# Designing a minibinder for a DUF1795 protein

The target is a DUF1795 domain-containing protein from unclassified Betaproteobacteria.

Target sequence: MSNAERSFFADMPGVPKHSAQKAKTGSGDDYTRDTYLVEAGEEAFVVQTAVFPASVDTSNPRGNLQAGLDNAVKNMDGKAWKSVNWTTVQGLLAADVVGARNGHAIRSFSLMDGRRIVALTYAGPPGSANSSNATRFVKSLRIAR

Starting minibinder: MKYKDLFFEYIVEFLDRKLKKGEFKKGNIDELLEEFEKYLEERLGKDVSPSDLEYAVFIAFLHFRFFINNGIFEEEEE

In silico complex, binder last:
């Protein structure tokens, strides 16, 4: 199964802009980070993903996701998430967090599928983290099997 | 917002420069955003309003946080 292609789907409310950046792990291995962005009025919808090379330990997806949340919370208002909910998507552990940055609502939904990380981030007006637009976006994540 | 396609291009250019120099991995996100703000002012000069600048910096934050936050555990030695 290691040679099977893996992908994901997420519903975006428009045609996204796409960029890809090469990055290096701490051990010097190359990998690519992809960003997809849709801006609609006062809202932004971001999908970010990467496939980590074998040099990165992904055997503990809860630990990987938690470390990301612990780093990200430092950049939120109050240095705290407003809520953190752990759930699953097709058997894969996922984290659904709500915070704020400079008053803007932030909702991120992230999971690990083997060596792939996928993160969906909604940003919008104050109080919008549980709006229909935010919820529909973050709940649209599906793994192609 | 008329400049949002242009802001995306500048975000990507800024990221590519930082990654090429190896500086992005170790940046404080607030310091990185201040650097990006100056980068925008250099490229756009008087044509960028304060509100457009604030918007562009917020979009940059959404973009940059993934590179800092989701990959940062590899850089904890700093």
């Amino acid at each position: 199964m290691s040679n099977a292609e893996r992908s994901f789907f997420a519903d975006m409310p428009g045609v996204p802009k796409h960029s890809a950046q090469k990055a290096k792990t701490g051990s010097g291995d190359d990998y690519t980070r992809d960003t997809y962005l849709v801006e609609a009025g006062e809202e932004a919808f971001v999908v970010q993903t990467a496939v980590f090379p074998a040099s990165v330990d992904t055997s503990n997806p809860r630990g990987n996701l938690q470390a990301g949340l612990d780093n990200a919370v430092k950049n939120m208002d109050g240095k705290a998430w407003k809520s953190v909910n752990w759930t699953t998507v097709q058997g894969l552990l996922a984290a659904d967090v709500v915070g704020a940055r400079n008053g803007h609502a932030i909702r991120s939904f992230s999971l690990m599928d083997g060596r792939r990380i996928v993160a969906l981030t909604y940003a919008g007006p104050p109080g919008s983290a549980n709006s229909s637009n935010a919820t529909r976006f973050v709940k649209s994540l599906r793994i192609a099997r | 917002m008329k400049y949002k396609d242009l802001f995306f291009e500048y975000i990507v250019e800024f990221l590519d420069r930082k990654l090429k120099k190896g500086e992005f991995k170790k940046g404080n996100i607030d310091e990185l955003l201040e650097e990006f703000e100056k980068y925008l002012e250099e490229r756009l000069g008087k044509d960028v309003s304060p509100s457009d600048l604030e918007y562009a910096v917020f979009i940059a934050f959404l973009h940059f946080r993934f590179f800092i936050n989701n990959g940062i555990f590899e850089e904890e030695e700093e």

All structures and binding outcomes here come from computational prediction, not from measurement.

## The phenylalanines of helices 1 and 3

The first candidate combines F8L, I59F and F67T. In the binder, F8 lies against target K17, H18, S19 and L37, I59 grazes target L37, E39 and A44, and F67 rests on target Q21 and R33. The calculation strongly disfavors the combination and finds no reliable pose. Losing both aromatic rings may be responsible, though added bulk at 59 could also contribute.

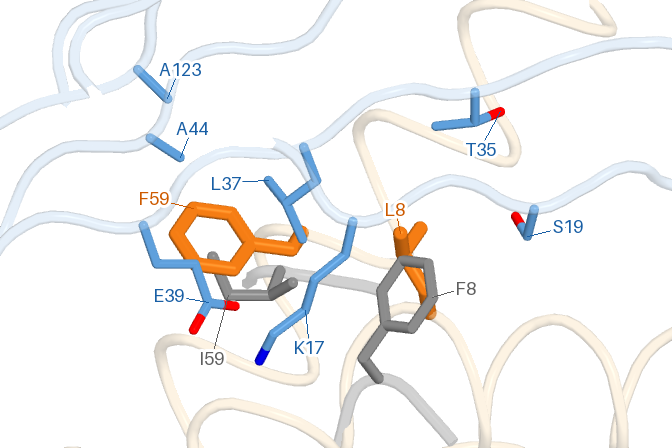
F8L and I59F near target K17, S19, L37 and E39, with old side chains in gray, new ones in orange and target residues in blue. Only one of the repeated predictions is pictured each time, with dashes for its possible hydrogen bonds; only those that persist from model to model count as bonds in the text.

Next come F8Q, F61T and H63Q. Besides F8, these replace F61, which contacts target N75 and R101, and H63, which touches target T35 and has a backbone hydrogen bond with target Q48. Predicted binding is much worse, again without a dependable pose. Swapping rings for polar side chains plausibly removes too much packing surface.

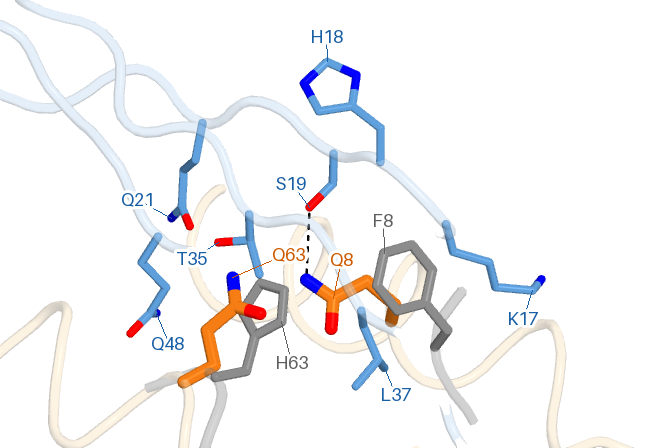
F8Q and H63Q with target K17, S19, T35 and Q48.

## Along helix 3

N70Y changes a binder residue that touches target I117. This candidate is predicted to bind better and becomes the parent sequence. Y70 keeps that contact, reaches target G68 and gains a backbone hydrogen bond with target R33. Nearby, binder E74 picks up a hydrogen bond to target Y31 and a salt bridge to target R33. The larger ring probably fills space that asparagine leaves open.

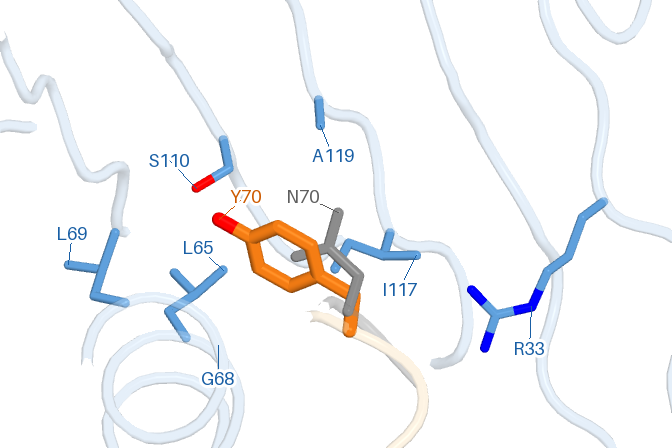
N70Y among target R33, G68, S110 and I117.

F58I, L62I and I72F follow. Binder F58 sits against target R101, H104 and A123, L62 meets target V46 and A123, and I72 only brushes target N71. The set is heavily disfavored by the calculation. F72 finds target F52, V56 and N64, but the pose shifts, both isoleucines miss target A123, and binder Y70 loses its bond with target R33. The new contacts apparently cannot pay for the disturbed fit.

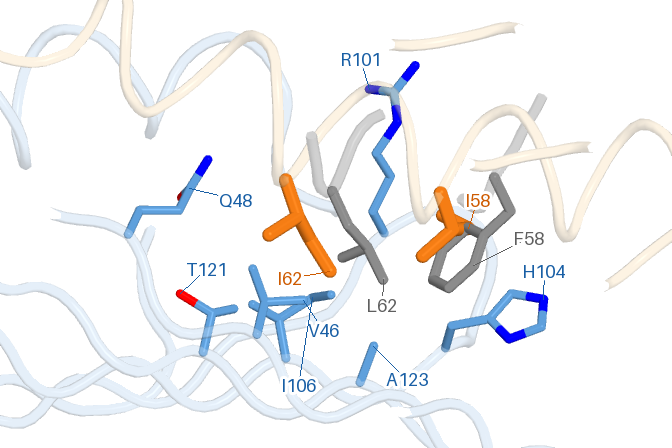
L62I and F58I beside target V46, R101, H104 and A123.

## Around target K17 and E39

Another candidate carries D5N, L15Q and Y55F. Binder D5 forms a salt bridge with target K17, L15 leans on target Q21, and Y55 hydrogen-bonds to target E39. It is predicted to bind much worse. Q15 gains a hydrogen bond to target Q21, N5 merely touches target K17, and F55 moves to target E42. The missing tyrosine hydroxyl is one suspect, although the contacts rearrange too widely to assign blame.

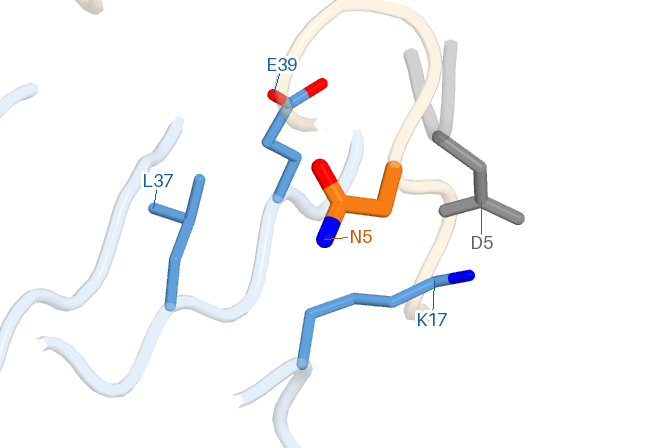
D5N near target K17, L37 and E39, with the old binder superposed on the new pose.

## Facing target G68 to N75

H63I, N69E and I72T arrive together. Binder H63 lies on target T35, N69 contacts target N71, A72 and N75, and I72 skims target N71. The calculation favors this candidate, and it takes over as the parent sequence. I63 preserves the histidine's contacts, E69 settles against target G68 and A72, and T72 hydrogen-bonds to target N71. Binder F58 and F61 also reach target I106 and M76, respectively. A small polar residue seems a natural partner for target N71, but the gain belongs to the trio.

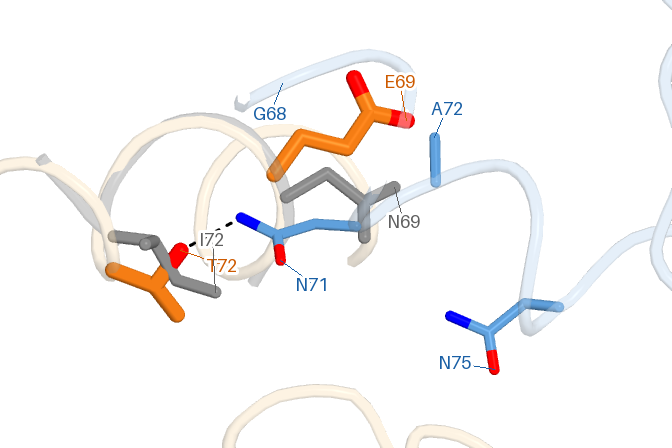
N69E and I72T facing target G68, N71, A72 and N75.

## Around target R101

F61Y adds a hydroxyl to the binder ring that touches target N75, M76 and R101. Predicted binding is essentially unchanged, so the parent sequence stays. Y61 retains only target R101, which binder F58 no longer touches. The contacts do not explain why these losses cost so little.

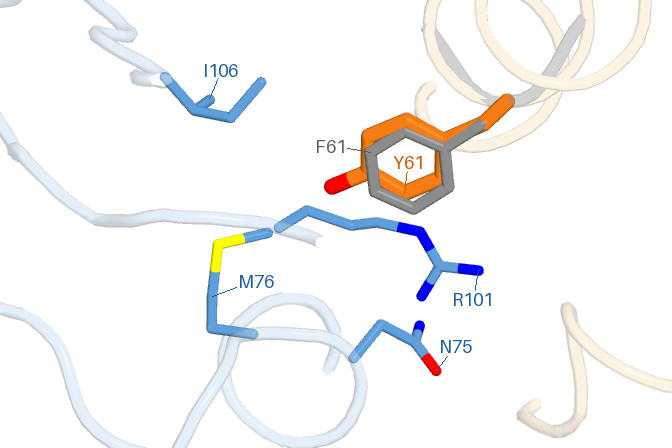
F61Y with target N75, M76, R101 and I106.

D30E lengthens the binder side chain that forms a salt bridge with target R101. The calculation shows no real preference, and D30 is kept. Glutamate makes the same bridge, suggesting that either length can deliver the charge.

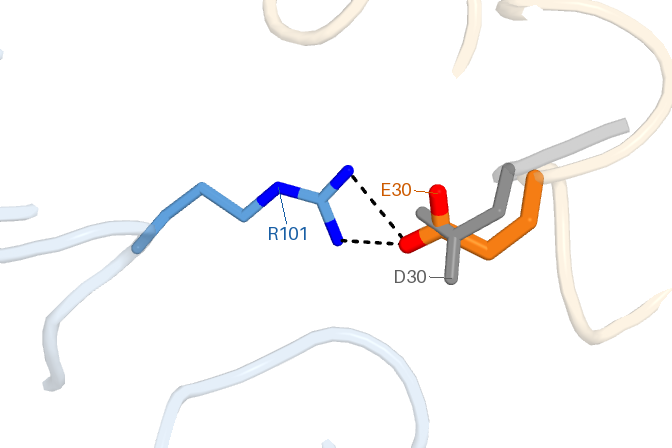
D30E beside target R101.

The next candidate joins D5E and K20E with F61Y. In this parent sequence, D5 only grazes target K17, K20 has no lasting target contact, and F61 meets target N75, M76 and R101. The prediction comes out about level, and nothing is carried forward. Y61 behaves as before, while the glutamates remain peripheral, which likely explains their tolerance.

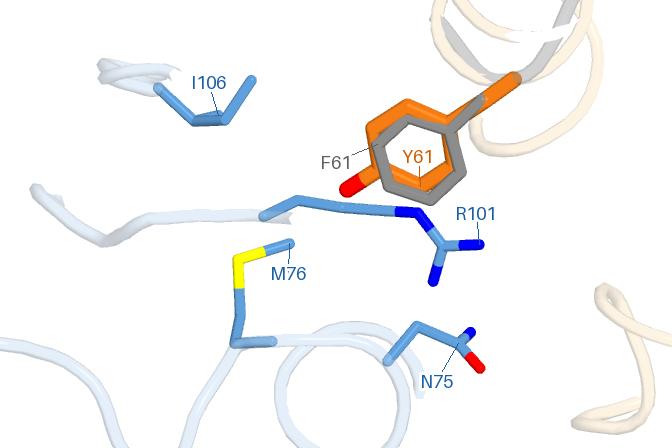
F61Y near target N75, M76 and R101.

## Across the target's strands

D5E and D30E, at the binder positions facing target K17 and R101, now accompany E74D. Binder E74 bonds with target Y31 and R33. This set is neither favored nor disfavored, and is not adopted. E5 and E30 match the old contacts, while the shorter D74 loses both partners and just brushes target G26. Those polar links may therefore be dispensable.

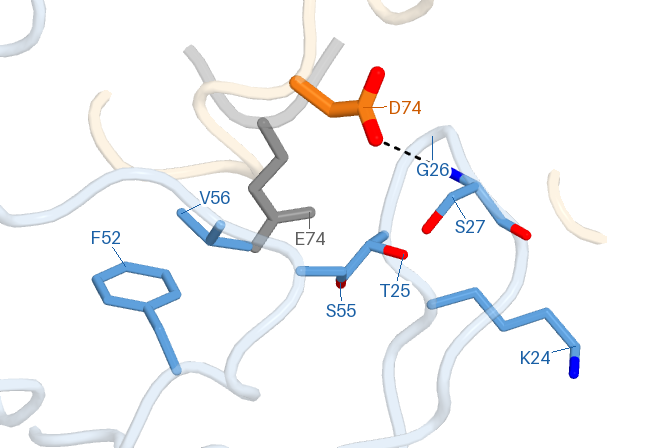
E74D near target K24, T25 and G26.

F8V, F58E and E69F alter separate patches. Binder F8 covers target K17 to S19 and L37, F58 contacts target R101, H104, I106 and A123, and E69 adjoins target G68, N71 and A72. Predicted binding falls sharply, and no trustworthy pose emerges. Lost aromatic packing, a charge beside target I106 or crowding near target G68 could each contribute.

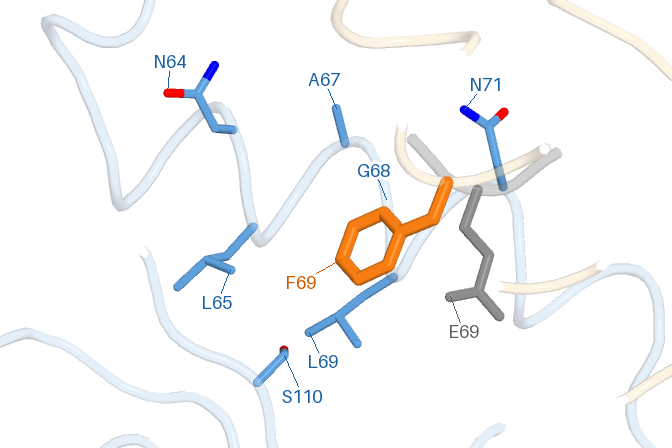
E69F with target A67, G68 and N71.

I63Y enlarges the binder residue next to target T35 and Q48. It is predicted to bind worse. Y63 keeps those contacts and adds hydrogen bonds to target S19 and Q21, but binder F61, R65 and F66 lose contact with target M76, T121 and A119, respectively. Since histidine and isoleucine both fit here, tyrosine may be large enough to unseat its own helix.

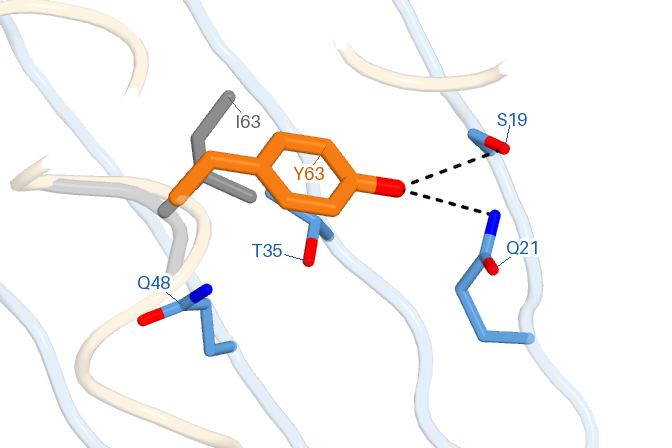
I63Y among target S19, Q21, T35 and Q48.

## The polar edges and the binder's tail

D30L, Y55F and F61Y change the binder's salt bridge to target R101, its hydrogen bond to target E39, and its ring beside target M76. The calculation strongly disfavors them. L30 and F55 lose their polar bonds and keep only glancing contacts, while Y61 touches target M76 and R101. Because F61Y alone is neutral, the other mutations are the likelier causes.

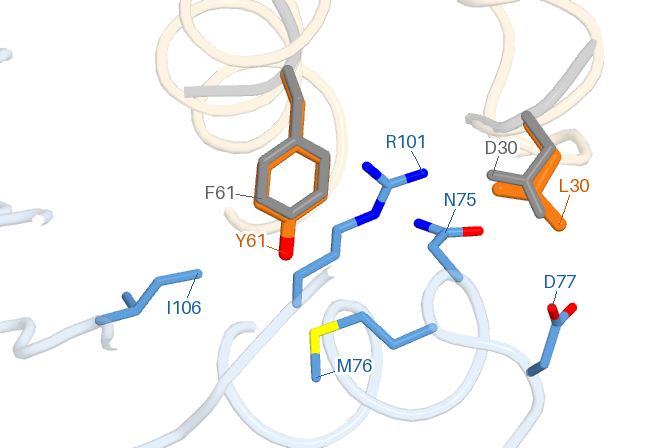
F61Y and D30L near target N75, M76 and R101.

E78N changes the binder's terminal residue, which has no persistent contact with the target. Predicted binding hardly moves, and the parent sequence is retained. N78 is equally unengaged, so its charge probably matters little.

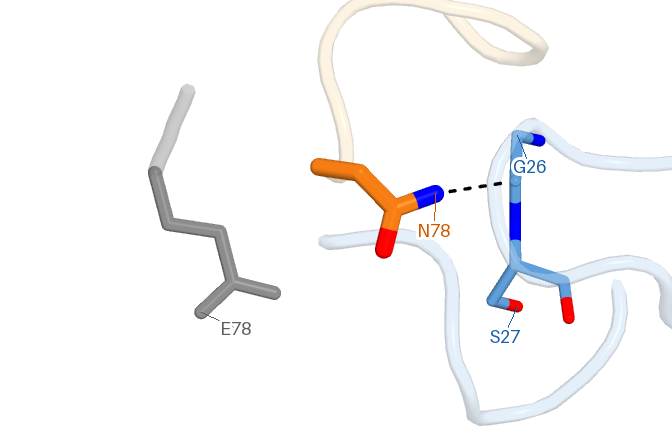
E78N with target G26 and S27, the old binder overlaid on the new pose.

## The packing face of the binder

I59F, F66M and E69N are tried together. Binder I59 skims target L37, E39 and A44, F66 nestles among target R33, Q48, T49, I117 and A119, and E69 faces target G68, N71 and A72. This candidate is predicted to bind far worse. F59 presses on target E39 and A44, M66 keeps only target Q48 and A119, and N69 loses target G68. As asparagine occupies 69 in earlier parent sequences, suspicion falls mainly on the lost ring at 66 or the added one at 59.

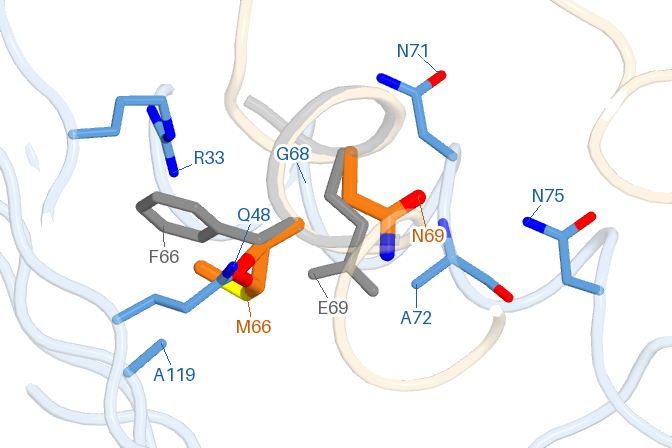
F66M and E69N with target R33, Q48, N71 and A119.

F8E, I29V and F61M replace the binder residues lying on target K17 to S19, target N75, and target N75, M76 and R101, respectively. The result is strongly disfavored. E8 makes no stable contact, and binder F7 takes over target K17, H18 and S19. V29 stays on target N75, adding a backbone hydrogen bond, and M61 retains only target R101. The substitution by a neighboring phenylalanine hints that the target's K17 patch suits an aromatic ring.

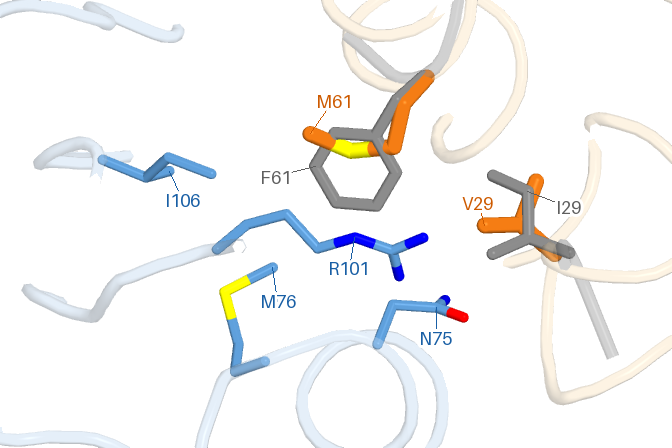
F61M and I29V near target N75, M76 and R101.

## What this target wants from a binder

The best design carries H63I, N69E, N70Y and I72T. It is predicted to bind much better than the start, with a confidently modelled interface.

Final sequence: MKYKDLFFEYIVEFLDRKLKKGEFKKGNIDELLEEFEKYLEERLGKDVSPSDLEYAVFIAFLIFRFFIEYGTFEEEEE

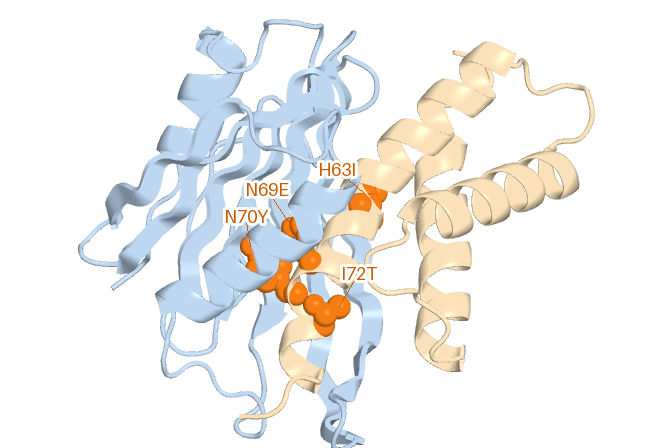
The final complex, with the target in pale blue, the binder in pale orange and the changed side chains as orange spheres.

The predictions favor a broad, largely aromatic binder face: F8 on target K17 to S19, F58 and L62 around target A123, F66 between target R33 and A119, and F67 by target Q21. Every candidate replacing one of these fares much worse, though always alongside other mutations. Tyrosine at 70, against target G68 and I117, is the only individually demonstrated gain in the calculations. I63, E69 and T72 are favored as a group, and 61 accepts phenylalanine or tyrosine.

At the edges, the predictions favor keeping an acid at binder position 30 for target R101 and tyrosine at 55 for target E39. Binder R65, never varied, hydrogen-bonds to target S108 and T121. Positions 5, 20, 74 and 78 tolerate the polar swaps tried. The calculations argue against tyrosine at 63 and, less directly, against phenylalanine at 59 or giving up the established aromatic rings.